Mutating an antibody Fv against a Sphingobacterium Fur family regulator

The antibody covered a largely helical surface on a Fur family transcriptional regulator from Sphingobacterium, along with neighbouring loops and strands. Nothing here was measured: the structures were computed, and every binding outcome was inferred from them.

Target sequence: MEEAKDMIMTLLADNGYVVSQKRRVIIDILCRKKYIQSVDDFWWDIRRQHNISWATVYNTIRLLVQIGCVIPADTESRQQQFTLCV

Starting Fv: VH: QVQLVQSGAEVKKPGASVKVSCKASGYTFTYPFFHWVRQAPGQGLEWMGTIHFRVEYTNYAQKFQGRVSMTRDTSTSTVYMELSSLRYEDTAVYYCARDTLRASSSSSDDGVEEDYYWGQGTLVTVSS VL: QSVLTQPASVSGSPGQSITISCTGTSSDKGRPDLESWYQQHPGKAPKLMIYEISNRTSGVSSRFSGSKSGNTASLTISGLQAEDEADYYCFSLPLNLSMVFGGGTKLTVL

Predicted complex (target, then binder):
Amino acid sequence: MEEAKDMIMTLLADNGYVVSQKRRVIIDILCRKKYIQSVDDFWWDIRRQHNISWATVYNTIRLLVQIGCVIPADTESRQQQFTLCV
Amino acid sequence: QVQLVQSGAEVKKPGASVKVSCKASGYTFTYPFFHWVRQAPGQGLEWMGTIHFRVEYTNYAQKFQGRVSMTRDTSTSTVYMELSSLRYEDTAVYYCARDTLRASSSSSDDGVEEDYYWGQGTLVTVSS
Amino acid sequence: QSVLTQPASVSGSPGQSITISCTGTSSDKGRPDLESWYQQHPGKAPKLMIYEISNRTSGVSSRFSGSKSGNTASLTISGLQAEDEADYYCFSLPLNLSMVFGGGTKLTVL
């Protein structure tokens, strides 16, 4: 929620990652949804109201996985799923 | 600055187990994934598995499922790879590596900078 | 499992340009193939040269460039020098961090 968003923002900043306004939007939406069923579906949800590229969404997920705020879900699907774990 | 120091070379018999350590030093407060990659003599690089240092997450290559175990000790900044039921073809240099991602931004598209820190390698020789 | 195919060897003369190919089978839906390139000199750990197709790691010479067309990523080394003689690996790193390495290409500088 708001607490999870603040924690993620702090972890990113403390680890030297740039937190652009686009990344703030992505993280805000993620904290509300709490999971990503596919990167494409997540990107389309964002695109409804925001002009954010697929690459920016993908690389933001990479950063969140790197710091352990998001973990890949264990699935048989080739669509990679992710769970918020803050 | 960041250094990954691995345990020393080992000689093992077929059927034994080996446990290789990889200690991170320098500035390592980020929550990296650590990868284990091996290289048999004259052969290419082979991914064995990945462990996250902060959360309970491991992903083993299918080839090593059931024989490999990766663990971490956060108090000593150390990750471990244990390979059991050793065979002659397991003779290789075993590397640990961690990736480093740094965000970059531009007016149109955010990107990342990526690099890997590698340990010096640990030679494991399986011989009778 | 995904496969990345590289030629076993390539060669060139000092000052020439060479290209090393890496052809993948993009079978994983929702996973981008953003191939990267390692250089490895004998007895040393691999060094990341290019990440996500075309980005040079910090400190890597602009003589090294990466590109991709279709399922084939390419590493191009211009102005070949003797120290470029090494093994080169393409690899891909999906979000679940299950690395896939190509078989490697031995570059000989004649």

Numbering runs sequentially along each chain, without an antibody numbering scheme. Antibody residues are marked heavy or light, and all others belong to the target. Each mutant was compared with the parent sequence, meaning the best design at that point.

Applied to the parent sequence, light proline 32 to threonine was predicted to be binding-neutral. In CDR-L1, the proline had rested against Trp54, whereas threonine made no lasting target contact. That packing seemed to contribute little, and the parent sequence was kept.

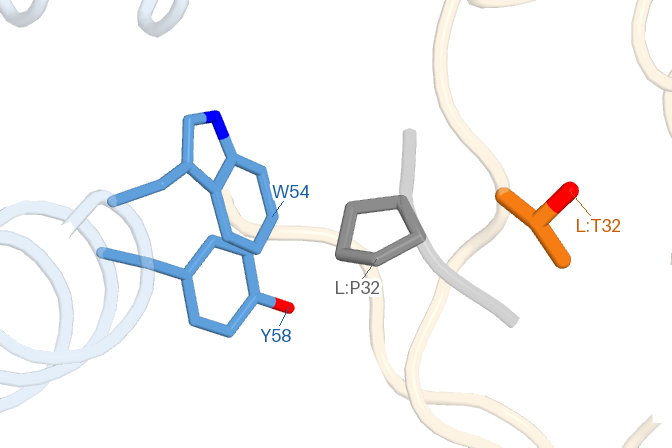
Light proline 32 to threonine near Trp54 and Tyr58, with the old side chain gray, the new one orange and target residues blue. In every panel, a dashed line is a polar contact in that particular model; the text follows the consensus of the predictions, so the two can differ.

The computed verdict on heavy alanine 103 to aspartate was improved binding. This CDR-H3 alanine had only grazed the target. Aspartate packed against Tyr17 and Val18, hydrogen-bonded to the Val18 backbone and formed a salt bridge with Arg23, while heavy Val55 settled against Gly68. A carboxylate probably suited a pocket offering both a backbone amide and a positive charge. The mutant became the parent sequence.

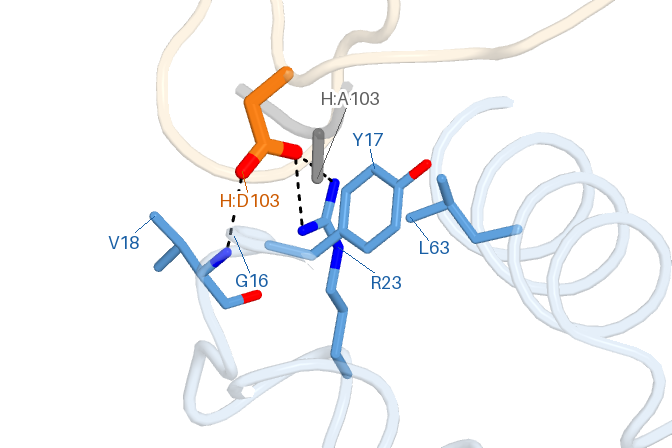
Heavy alanine 103 to aspartate beside Tyr17, Val18 and Arg23.

For binding to the target, light leucine 34 to tyrosine was predicted to be beneficial. The CDR-L1 leucine had scarcely reached Tyr58, but tyrosine packed against it, presumably because a longer, flat side chain offered that ring more surface. This mutation was carried forward.

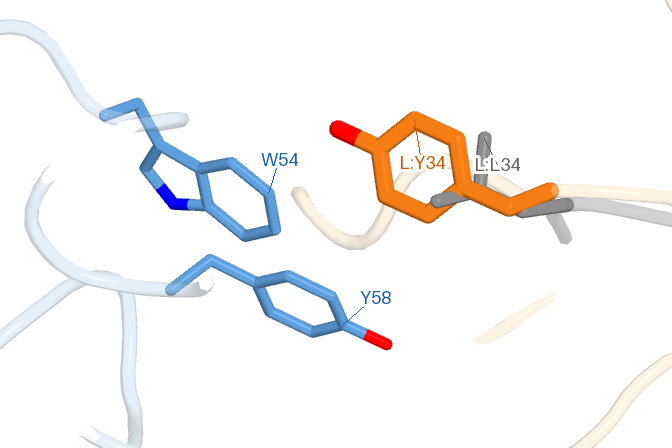
Light leucine 34 to tyrosine beside Trp54 and Tyr58.

When we introduced heavy tyrosine 31 to histidine, heavy arginine 102 to lysine and light glycine 30 to threonine, the prediction was looser binding. In CDR-H1, heavy Tyr31 had packed on Asn15 and Ile67 and bonded to Gln66 through its backbone; histidine merely brushed Gln66. The other two positions stayed peripheral, and light Leu97 gained contact with Val65. The lost heavy-chain contacts were a plausible but unisolated cause, and the mutant was dropped.

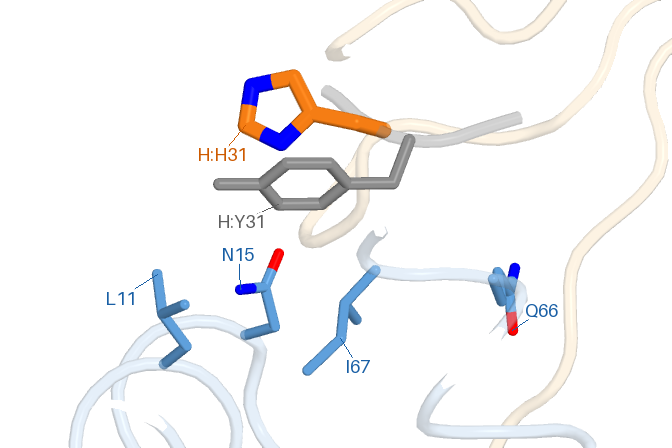
Heavy tyrosine 31 to histidine near Leu11, Asn15, Gln66 and Ile67.

Heavy glutamate 114 to leucine probably left the antibody binding less tightly, according to the model. The CDR-H3 glutamate had formed a salt bridge with Arg62, which leucine hardly touched. Removing a charge partner from that arginine was the likely cost, so glutamate stayed.

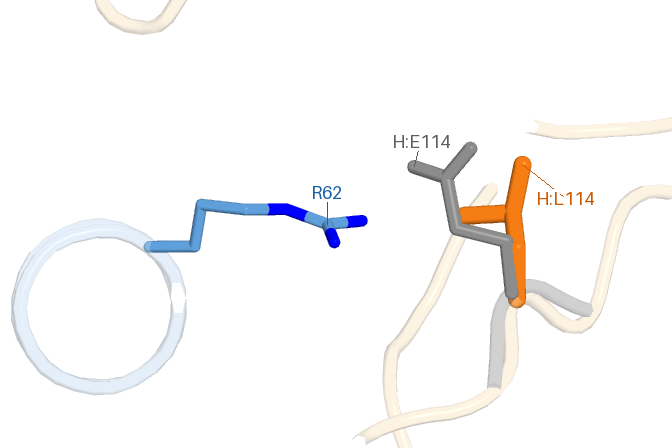
Heavy glutamate 114 to leucine next to Arg62.

Against the parent sequence, the mutant combining heavy aspartate 103 to asparagine, heavy valine 112 to isoleucine and light glycine 30 to proline lost on predicted affinity. Asparagine hydrogen-bonded to the Gly16 and Val18 backbones but, being uncharged, gave up the Arg23 salt bridge. Isoleucine lost the valine's packing on Asn59 and Leu63, and proline remained at the margin. Either CDR-H3 loss could have mattered, and none of the mutations was kept.

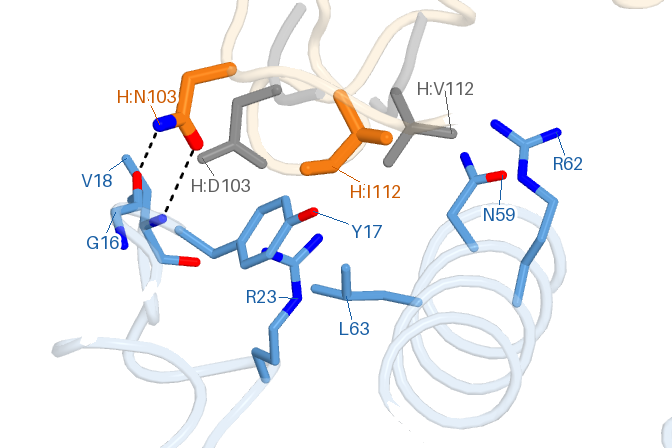
Heavy aspartate 103 to asparagine and valine 112 to isoleucine among Val18, Arg23, Asn59 and Leu63.

Applied together, heavy arginine 54 to asparagine, leucine 101 to phenylalanine and aspartate 103 to asparagine strongly disfavored binding in the prediction. In CDR-H2, heavy Asn54 lost the arginine's hydrogen bond to the Ile67 backbone. Heavy Phe101 still packed on the target but lacked the leucine's backbone bonds to Tyr17 and Gln66, and heavy Asn103 only skimmed Gly16 and Tyr17. Other CDR-H3 contacts with Ser20, Thr56 and Asn59 also vanished, suggesting that the loop had shifted. The parent sequence stood.

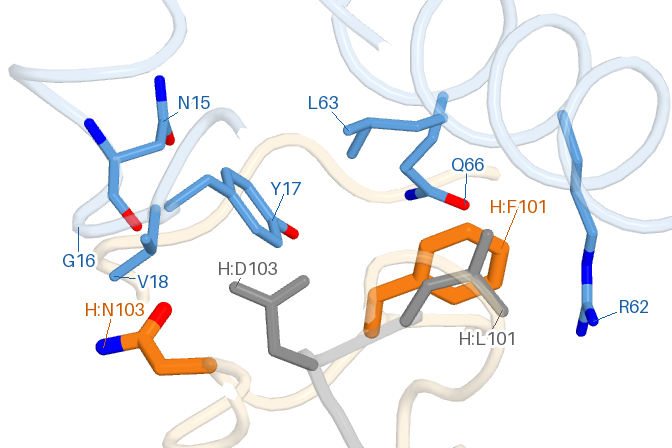
Heavy leucine 101 to phenylalanine and aspartate 103 to asparagine near Tyr17, Val18, Leu63 and Gln66.

The computed verdict on heavy tyrosine 31 to serine, heavy tyrosine 57 to asparagine and light tyrosine 34 to tryptophan was essentially unchanged binding. Serine retained the contacts with Gln66 and Ile67, so a ring was apparently not essential there. Asparagine lost the packing on Pro72, while tryptophan still lay against Tyr58. New hydrogen bonds from light Lys29 to the Thr75 and Ser77 backbones may have offset the losses. The mutant was not adopted.

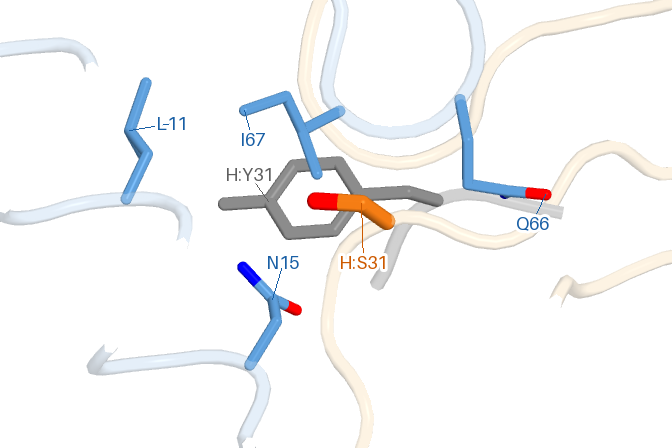
Heavy tyrosine 31 to serine near Asn15, Gln66 and Ile67.

For predicted binding, the combination of heavy tyrosine 31 to phenylalanine, phenylalanine 33 to serine and aspartate 99 to leucine was beneficial. Heavy Phe31 added Leu11 to its packing on Asn15 and Ile67, though the backbone bond to Gln66 disappeared. Heavy Ser33 surrendered the old ring's contacts with Val65 and Gln66, heavy Leu99 made no stable contact, and light Leu97 came to rest on Val65. These exchanges did not clearly explain the gain, but all three mutations entered the parent sequence.

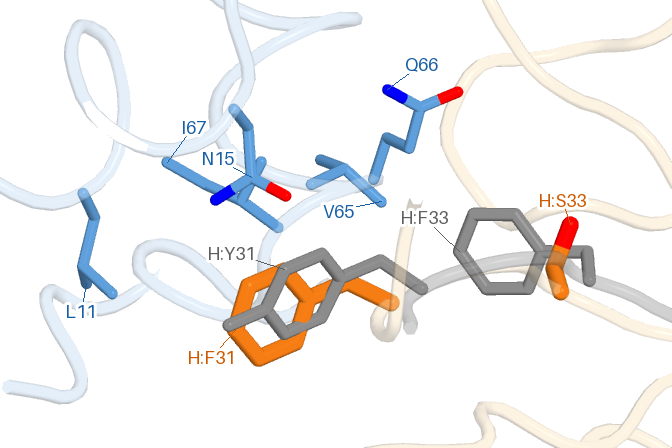
Heavy tyrosine 31 to phenylalanine and phenylalanine 33 to serine near Leu11, Asn15, Val65, Gln66 and Ile67.

When we introduced heavy arginine 102 to phenylalanine, heavy valine 112 to glutamine and light leucine 95 to tryptophan, we saw much looser predicted binding. The model could not place the antibody reliably, leaving no new contacts to interpret. In CDR-L3, light Leu95 had nestled among Tyr58, Ile61, Arg62 and Phe82, where tryptophan may have been too bulky, although the heavy mutations could also have been responsible. The mutant was discarded.

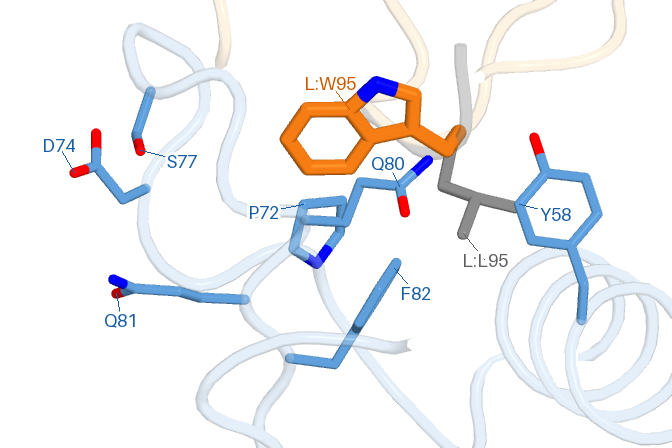
Light leucine 95 to tryptophan with Tyr58, Pro72, Gln80 and Phe82.

On its own, light leucine 95 to isoleucine was expected to leave the antibody binding less tightly. Isoleucine kept all of leucine's partners and added Gln80, so the contacts alone did not explain the decline. Branching closer to the backbone may have fitted this pocket less comfortably, and leucine was retained.

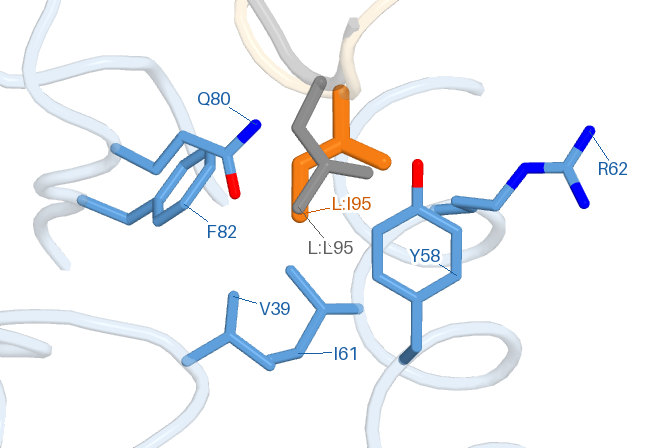
Light leucine 95 to isoleucine among Tyr58, Ile61, Arg62, Gln80 and Phe82.

Against the parent sequence, the mutant with heavy threonine 100 to valine, heavy valine 112 to leucine and light arginine 31 to leucine won on predicted affinity. Heavy Val100 had no persistent contact, heavy Leu112 preserved the packing on Asn59, and light Leu31 packed on Gln80, whereas the arginine had only grazed Trp54. Heavy Ser33 and Leu99 now engaged Gln66, although some packing on Val18 and Arg62 was lost. No single mutation could be credited, and all were carried forward.

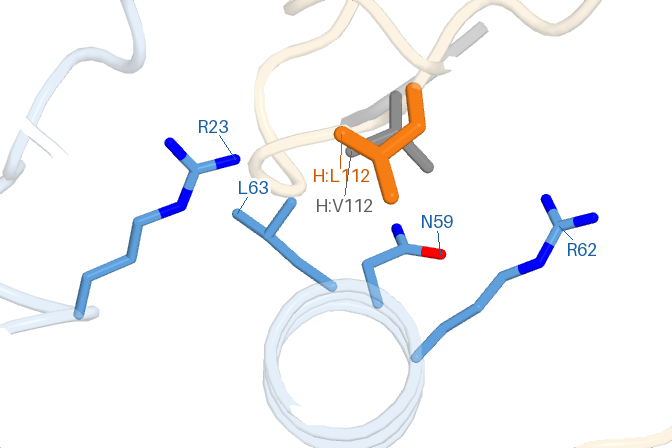
Heavy valine 112 to leucine near Arg23, Asn59, Arg62 and Leu63.

Applied to this parent sequence, heavy phenylalanine 29 to proline, light glycine 30 to threonine and light leucine 95 to proline were together predicted to disfavor binding. The first two positions remained marginal, while light Pro95 no longer reached Ile61. Heavy Thr30 gained a hold on Asn15, but heavy Ser33 and Leu99 released Gln66. A less completely filled pocket may have contributed, and the mutant was set aside.

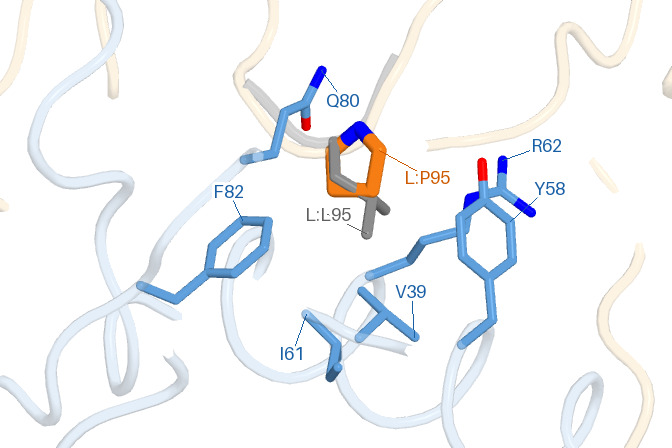
Light leucine 95 to proline among Tyr58, Ile61, Arg62 and Phe82.

The computed verdict on heavy phenylalanine 31 to tyrosine, heavy proline 32 to serine and light lysine 29 to valine was little change in binding. Tyrosine packed as phenylalanine had, and serine, like proline, hardly met Gln66. Valine forfeited the lysine's hydrogen bonds to Thr75, Ser77 and Gln80. Those bonds were perhaps worth little, or were balanced by new CDR-H3 contacts with Arg62 and Gln66. The parent sequence was unchanged.

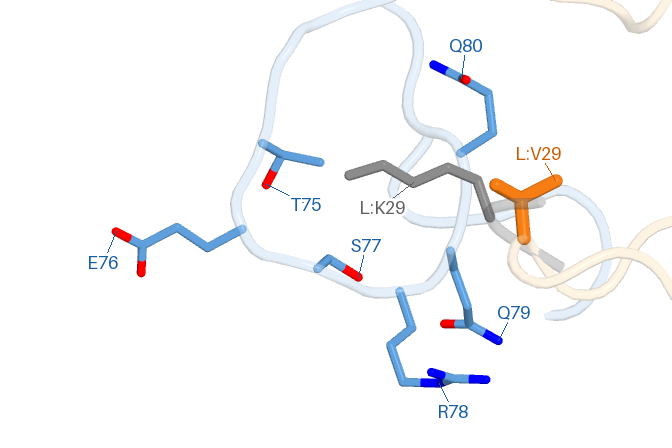
Light lysine 29 to valine along the loop from Thr75 to Gln80.

For binding to the target, heavy proline 32 to serine, heavy glutamate 113 to isoleucine and light serine 98 to alanine were jointly predicted to be neutral. The first position only skirted Gln66, and the others had no stable contact before or after, which probably explained the tolerance. The parent sequence again stayed.

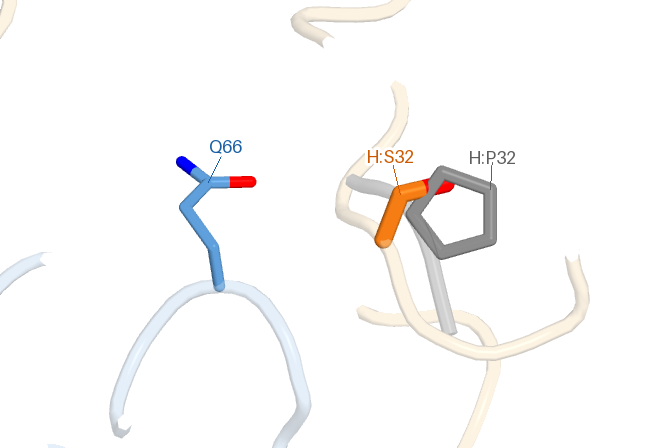
Heavy proline 32 to serine beside Gln66.

The best design therefore carried heavy Phe31, Ser33, Leu99, Val100, Asp103 and Leu112, with light Leu31 and Tyr34. It was predicted to bind far better than the starting Fv, through a confidently modelled interface.

Final Fv: VH: QVQLVQSGAEVKKPGASVKVSCKASGYTFTFPSFHWVRQAPGQGLEWMGTIHFRVEYTNYAQKFQGRVSMTRDTSTSTVYMELSSLRYEDTAVYYCARLVLRDSSSSSDDGLEEDYYWGQGTLVTVSS VL: QSVLTQPASVSGSPGQSITISCTGTSSDKGLPDYESWYQQHPGKAPKLMIYEISNRTSGVSSRFSGSKSGNTASLTISGLQAEDEADYYCFSLPLNLSMVFGGGTKLTVL

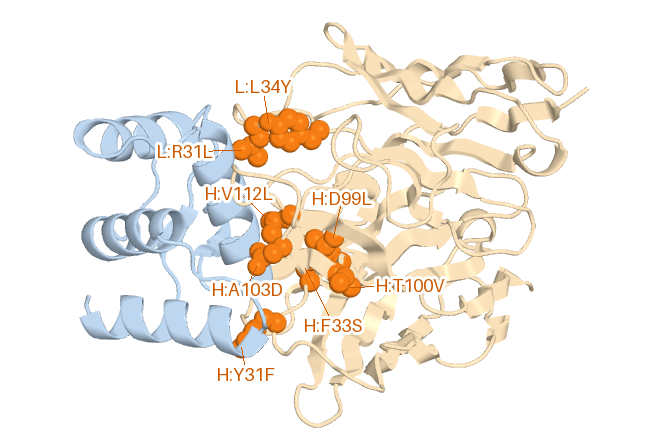
The final complex, with the target pale blue, the antibody pale orange and side chains that differ from the start shown as orange spheres.

Overall, the predictions favored acidic partners for two target arginines: heavy Asp103 for Arg23 and heavy Glu114 for Arg62. They also favored an aromatic ring at light position 34 against Tyr58, and leucine at light position 95 in the pocket formed by Tyr58, Ile61, Arg62 and Phe82. Single mutations supported each of these preferences. With less direct evidence, they favored phenylalanine or tyrosine at heavy position 31 over Leu11, Asn15 and Ile67, leucine or valine at heavy position 112 against Asn59, and keeping heavy Leu101 near Tyr17 and Gln66. The changes to avoid were neutralizing either acid or reshaping light Leu95, since every mutant that did so was predicted to bind less well.